Biochemist: How does a minibinder grip a mostly helical patch where leucines, alanines and a proline mingle with arginine, asparagine and histidine? That is the problem posed by a Dabb family protein from Aeromonas simiae.

The target: MIRQILLIEFAPATQSAEVAALRSAFLALPRQVPGVLSVECGIGDRPQEQGFSHSVLLTFADEAARLRCLNHPDRLALEAQLSRCTSRLAVFDYTLYPDDRVGTEQGG

The starting binder: GSADERMVESFLKFLEVELSEEEAEEYFEAFFAFLLKNGIPISEKQVERILEVLYENHPDFSEETFERLVEIIEKYMKAMKKLAKKSQ

The two are predicted to dock like this:
Amino acid sequence: MIRQILLIEFAPATQSAEVAALRSAFLALPRQVPGVLSVECGIGDRPQEQGFSHSVLLTFADEAARLRCLNHPDRLALEAQLSRCTSRLAVFDYTLYPDDRVGTEQGG
Amino acid sequence: GSADERMVESFLKFLEVELSEEEAEEYFEAFFAFLLKNGIPISEKQVERILEVLYENHPDFSEETFERLVEIIEKYMKAMKKLAKKSQ
Repeated sequence: MIRQILLIEFAPATQSAEVAALRSAFLALPRQVPGVLSVECGIGDRPQEQGFSHSVLLTFADEAARLRCLNHPDRLALEAQLSRCTSRLAVFDYTLYPDDRVGTEQGG
Repeated sequence: GSADERMVESFLKFLEVELSEEEAEEYFEAFFAFLLKNGIPISEKQVERILEVLYENHPDFSEETFERLVEIIEKYMKAMKKLAKKSQ
């Protein structure tokens, strides 16, 4: 599995409708792109020392799925919109190996 | 610039993935439409590289499919020339 993390600081002039549209576009990707396993959008609700206010976490089945997503029309449109309304964007992609996680069993 | 180089590199890596002819056409349309909408030029060397990677990884695509993919690029090039003229 491959994960992609985005940390987003929106430009001051960004409207709430623009943020909502970006959120909806990210959350739609699993239905549009084969192999996008999940998308999670977070809003920082605690004091943030680094100024990022929003996060997105994407999980891909494999590298092919990641590449299909990155080049998909809906993702390209989303990235253009994101570029126009962010002052800072940090992106971090990594492979999640079985040995890189430990969890406790919780009833679902 | 570096941003357009990263976009082309991502697209080139995508062309190495197992693709159907329908997928290839869809993604070519999307990529070049995005470049056009954002006024992003690409060099002749980058076009040649895209075609080279496409042929190397998908030699079994029909001649008709290759013609459609080339047509997508040609339409983009034509439209970019129009944009350059308007800015004069």

Structural biologist: It has to cover nonpolar surface while giving polar groups partners. All structures and binding outcomes here are computed predictions, not measurements. Each design is built on and compared with the reference, the best binder so far.

Biochemist: Take D4→A + F34→V + V70→T in the binder. Only F34, on helix 2, steadily touches the target, at L76 and A80.

Structural biologist: Predicted affinity is lower. V34 keeps target L76 but loses A80, suggesting that valine is too short, though other contacts shift too.

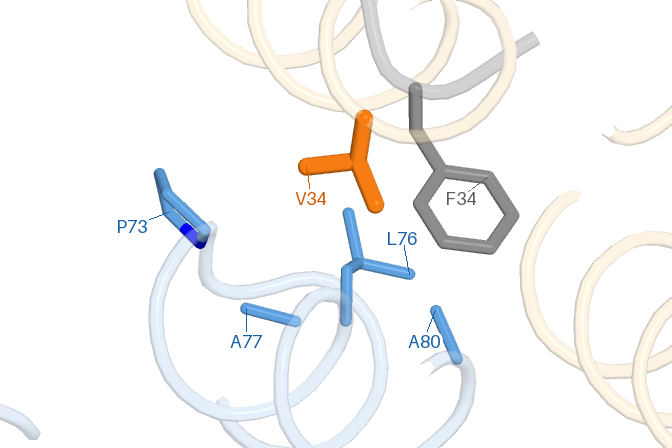
F34→V by target L76 and A80, with the old side chain gray, the new orange and target residues blue. These views use one predicted model apiece and draw its polar contacts as dashes; the text goes by what most predictions agree on, which may be fewer bonds.

Biochemist: What about F11→I + E26→R + N38→Q? The originals graze target N71, P73 and A80, respectively.

Structural biologist: That is computed to be strongly unfavorable, with no reliable binding pose. Such light contacts don't reveal the culprit.

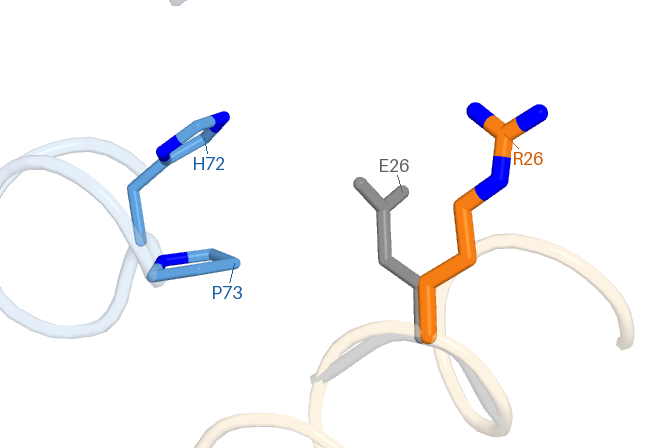
E26→R overlaid on the reference pose, near target H72 and P73.

Biochemist: And S10→G + K13→R + A30→M? On helix 1, S10 hydrogen-bonds to target N71 and K13 lies against L67; on helix 2, A30 meets target P73.

Structural biologist: It comes out far behind in the prediction, its placement uncertain. Glycine may loosen the helix, or methionine may crowd the proline.

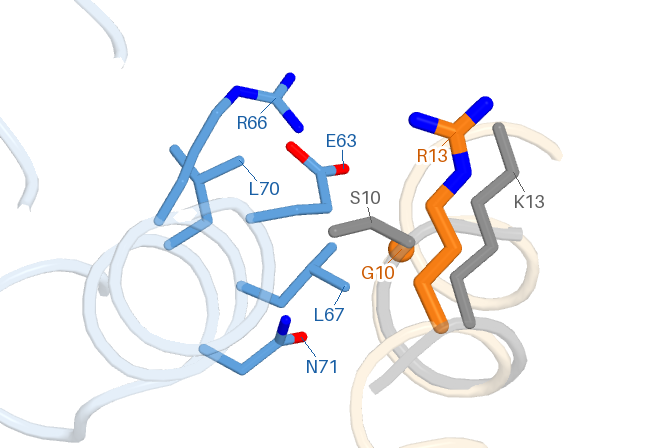
S10→G + K13→R overlaid on the reference pose, near target L67 and N71.

Biochemist: Consider L19→V + Y27→W. Loop residue L19 brushes target R68. Y27, on helix 2, hydrogen-bonds to that arginine's backbone and nestles against target R68, N71 and H72.

Structural biologist: Predicted affinity is much lower, and no clear pose emerges. Tryptophan is bulkier and lacks tyrosine's hydroxyl, which could spoil that fit.

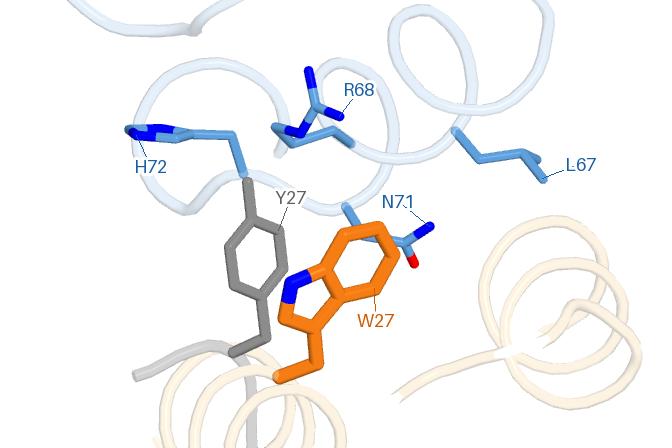
Y27→W beside target R68, N71 and H72.

Biochemist: What of F14→D + E23→Y + Y27→H? Besides the tyrosine's contacts, F14 covers target L67, R68 and N71, and E23 forms a salt bridge with R68.

Structural biologist: It is predicted to impair binding severely, leaving no dependable pose. Losing nonpolar cover, a charge pair and tyrosine's reach could each contribute.

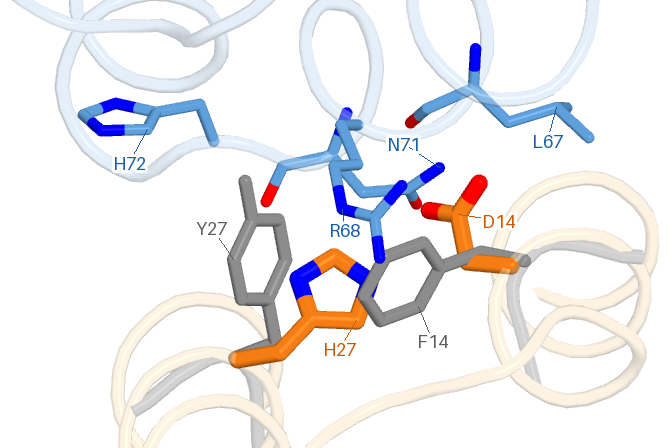
F14→D + Y27→H overlaid on the reference pose, near target L67, R68, N71 and H72.

Biochemist: And E18→S + F34→L? Loop residue E18 has a backbone hydrogen bond with target R68, while F34 spans target L76 and A80.

Structural biologist: The pair is computed to be very unfavorable, and the pose is unresolved. Serine retains a backbone able to bond, so I suspect the lost ring, though the lost negative charge may matter.

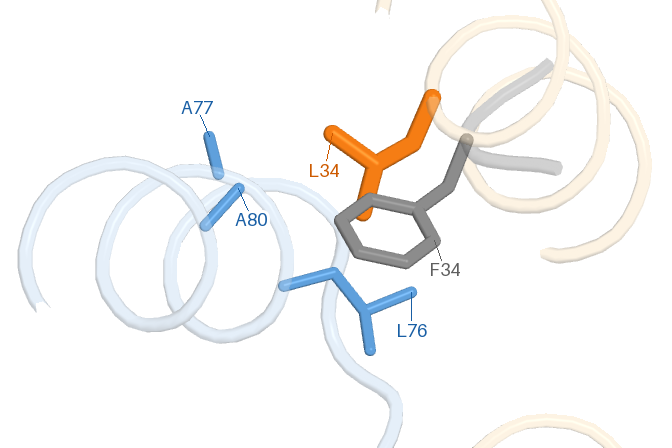
F34→L near target L76, A77 and A80.

Biochemist: What does A30→N do alone, where alanine rests on target P73?

Structural biologist: It is predicted to be very harmful, with no trustworthy placement. In these surroundings, a larger polar side chain may be hard to accommodate.

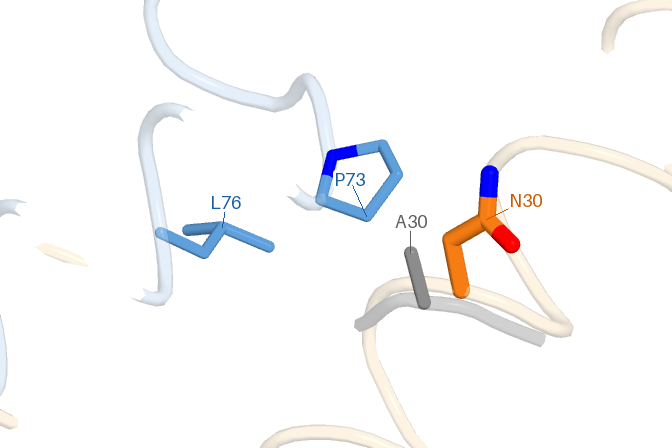
A30→N beside target P73 and L76.

Biochemist: And L19→I, at the loop position skimming target R68?

Structural biologist: Predicted affinity is higher, making this the reference. I19 still only skims R68, and binder F14 loses target N71, so the contacts don't explain the gain.

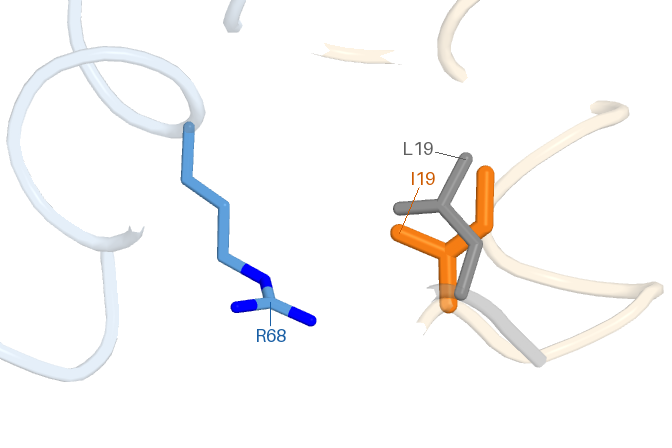
L19→I beside target R68.

Biochemist: How about F11→Y + A30→P + F34→M? F11 grazes target N71, A30 meets P73, and F34 covers L76 and A80.

Structural biologist: It falls far behind in the prediction. Y11 and P30 keep those partners, but M34 misses target A80, and binder K37 approaches target R84. Charge repulsion, lost packing or proline straining helix 2 could be responsible.

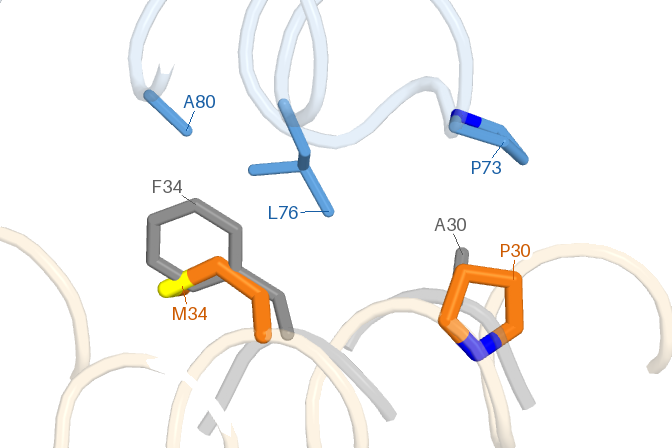
A30→P + F34→M near target P73, L76 and A80.

Biochemist: Take A3→L + F34→V. A3 has no lasting target contact, whereas F34 has L76 and A80.

Structural biologist: This is predicted to impair binding. L3 gains no steady partner and V34 reaches only target L76, again suggesting that the ring's reach matters.

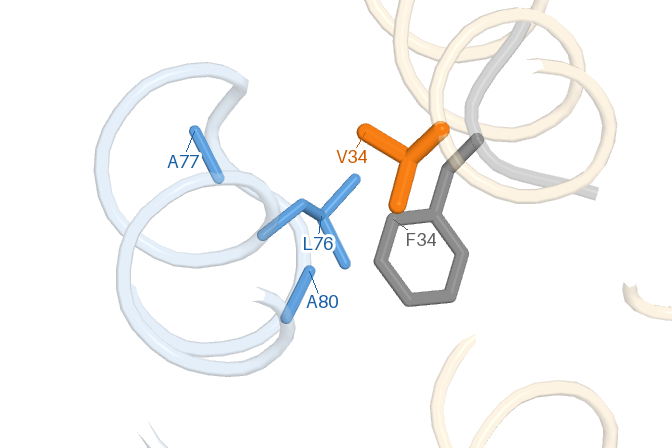
F34→V near target L76, A77 and A80.

Biochemist: What about E26→Y + A30→N? On helix 2, E26 lightly touches target H72 and P73, and A30 sits against P73.

Structural biologist: It comes out ahead in the prediction and becomes the reference. Both new side chains press on target P73. Binder F11 gains a backbone hydrogen bond with target N71, and binder V17 reaches target L67. Asparagine fared badly alone, so it probably depends on Y26, a helical turn away, or on the inherited I19.

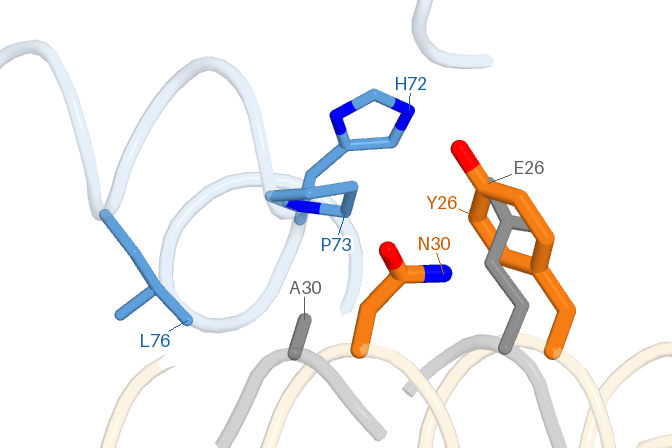
E26→Y + A30→N near target H72, P73 and L76.

Biochemist: And F11→L, at the helix 1 residue making that bond with target N71?

Structural biologist: Predicted affinity drops sharply, without a credible pose. A backbone bond needs no ring, but phenylalanine may hold the helix in position to form it.

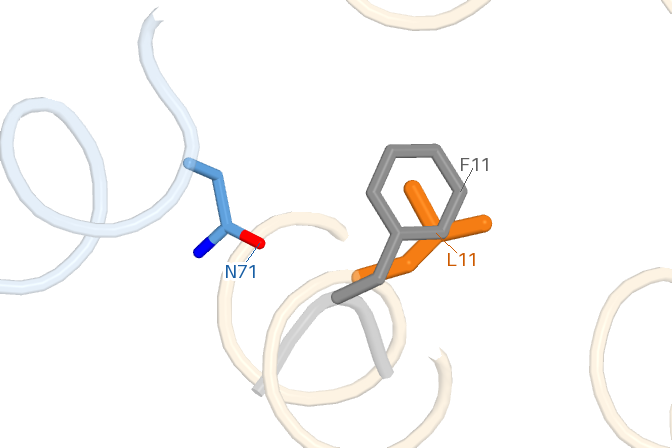
F11→L overlaid on the reference pose, beside target N71.

Biochemist: Consider M7→Q + F34→V. M7, on helix 1, brushes target N71 and L76; F34 still covers L76 and A80.

Structural biologist: Together they are predicted to be very harmful, and placement becomes uncertain. Both may strip nonpolar cover from around target L76.

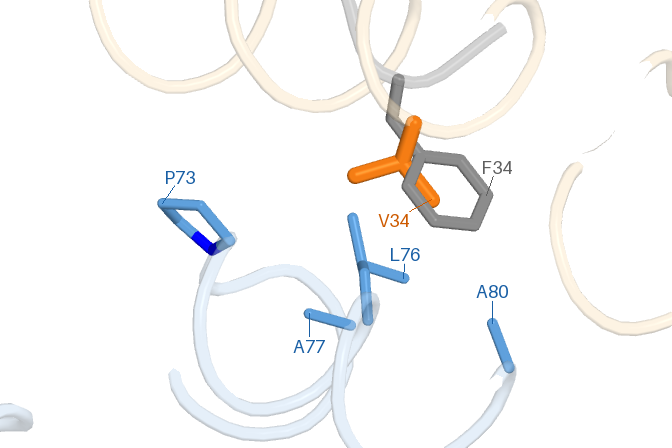
F34→V near target P73, L76, A77 and A80.

Biochemist: What of A3→L + K13→A + F31→I? Only K13 has a steady partner, target L67.

Structural biologist: The set is computed to be unfavorable. A13 keeps target L67 and I31 gains N71, but binder V17 loses L67. Shrinking F31 might disturb the binder's own packing, though no mutation is isolated.

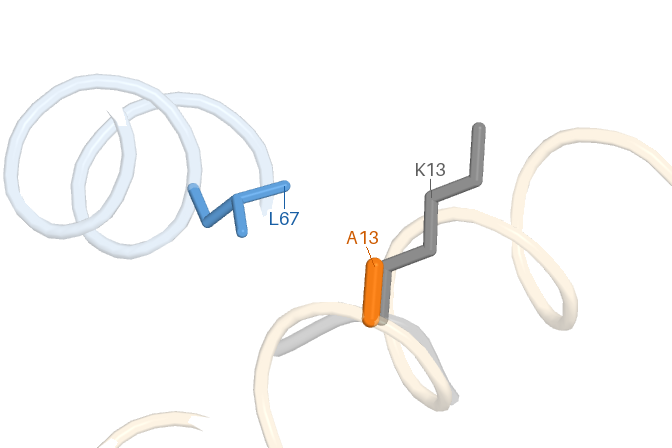
K13→A beside target L67.

Biochemist: And F11→L + Y26→E + Y27→T? F11 bonds with target N71, Y26 covers P73, and Y27 engages R68, N71 and H72.

Structural biologist: Predicted affinity is far lower, with no settled pose. The leucine could suffice, given its earlier result, and removing both tyrosines probably adds damage.

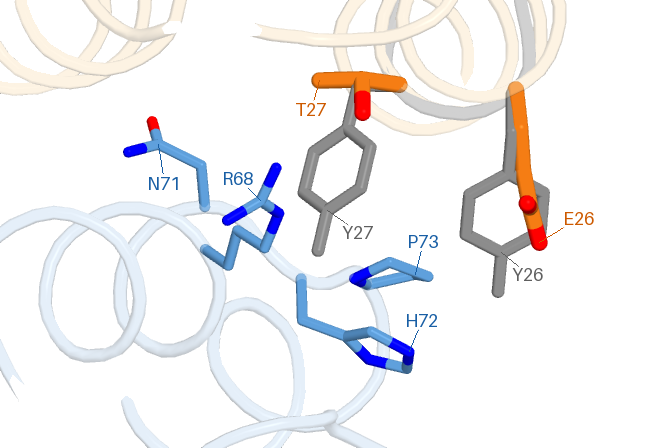
Y26→E + Y27→T overlaid on the reference pose, near target R68, N71, H72 and P73.

Biochemist: How does M7→Q fare alone, given methionine's faint contact with target N71 and L76?

Structural biologist: It comes out behind in the prediction, though less than when paired with valine at 34. Q7 grazes the same residues, so methionine's nonpolar character may be what counts.

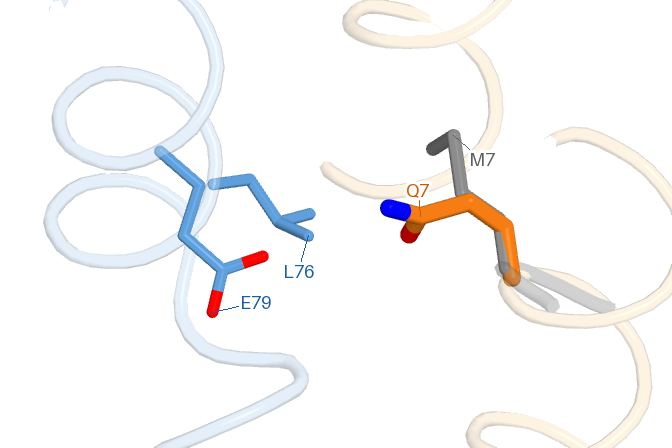
M7→Q near target L76 and E79.

Biochemist: Take F11→P + F14→Y + F34→E. F11 bonds with target N71, F14 lies on L67 and R68, and F34 on L76 and A80.

Structural biologist: That is predicted to impair binding greatly, and no convincing pose remains. Proline may distort helix 1, while glutamate would put charge against a nonpolar patch. The tyrosine's effect can't be separated.

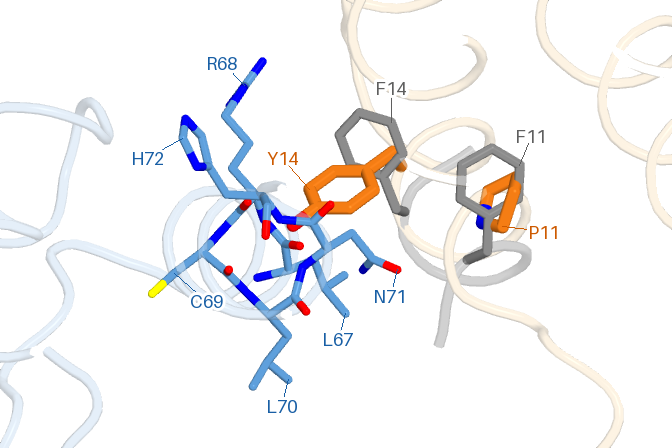
F11→P + F14→Y overlaid on the reference pose, near target L67, R68 and N71.

Biochemist: And S10→N + Y26→F + K82→E? S10 has side-chain and backbone hydrogen bonds with target N71, Y26 rests on P73, and K82, on helix 4, has no steady target contact.

Structural biologist: This is predicted to improve binding and becomes the reference. N10 keeps only the backbone bond, F26 covers target H72 as well as P73, and E82 gains no steady partner; binder V17 loses target L67. Broader ring packing is a plausible cause, but the mutations share the credit.

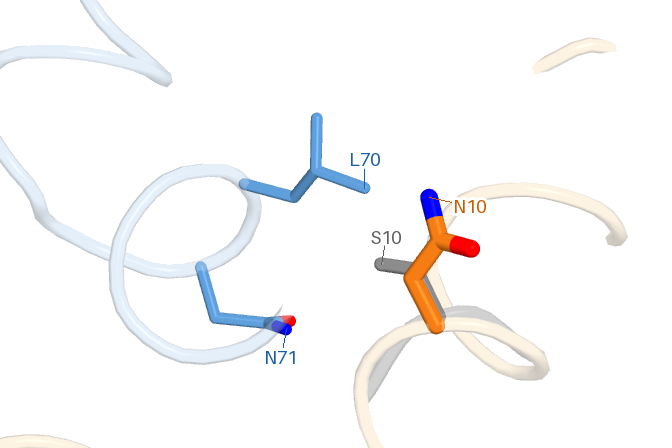
S10→N beside target L70 and N71.

Biochemist: Which design is best overall?

Structural biologist: That one, carrying S10→N + L19→I + E26→F + A30→N + K82→E. It comes out far ahead of the start in the prediction, with a confidently modelled interface.

Its sequence: GSADERMVENFLKFLEVEISEEEAEFYFENFFAFLLKNGIPISEKQVERILEVLYENHPDFSEETFERLVEIIEKYMKAMKELAKKSQ

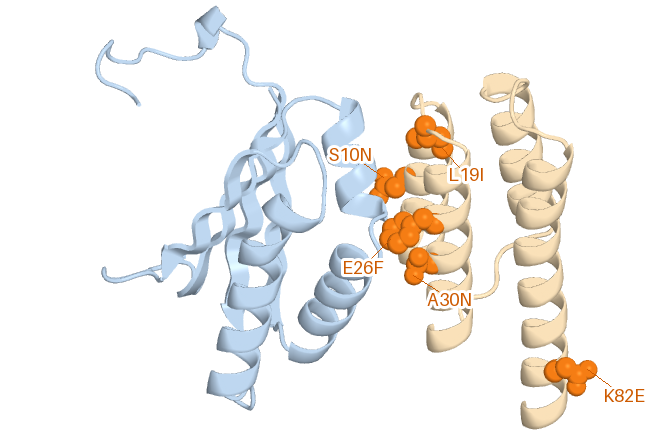
The final complex, with the target pale blue, the binder pale orange and side chains changed from the start as orange spheres.

Biochemist: So what does this target want from a binder?

Structural biologist: The predictions favor aromatic cover: binder F14 on target L67 and R68, F26 on H72 and P73, F34 across L76 and A80, and Y27 against R68, N71 and H72, hydrogen-bonded to the arginine's backbone. Target R68 also takes a salt bridge from E23 and a backbone bond with E18, while target N71 has backbone bonds with N10 and F11. Binder K13 and V17 add packing on target L67 and A64.

Within the binder, they prefer phenylalanine to leucine at 11, methionine to glutamine at 7 and isoleucine to leucine at 19. Asparagine at 30 fares well only alongside I19 and a ring at 26. Replacing F14, Y27 or F34, or putting proline in the contacting helices, looks worth avoiding, although that evidence comes from combined mutations.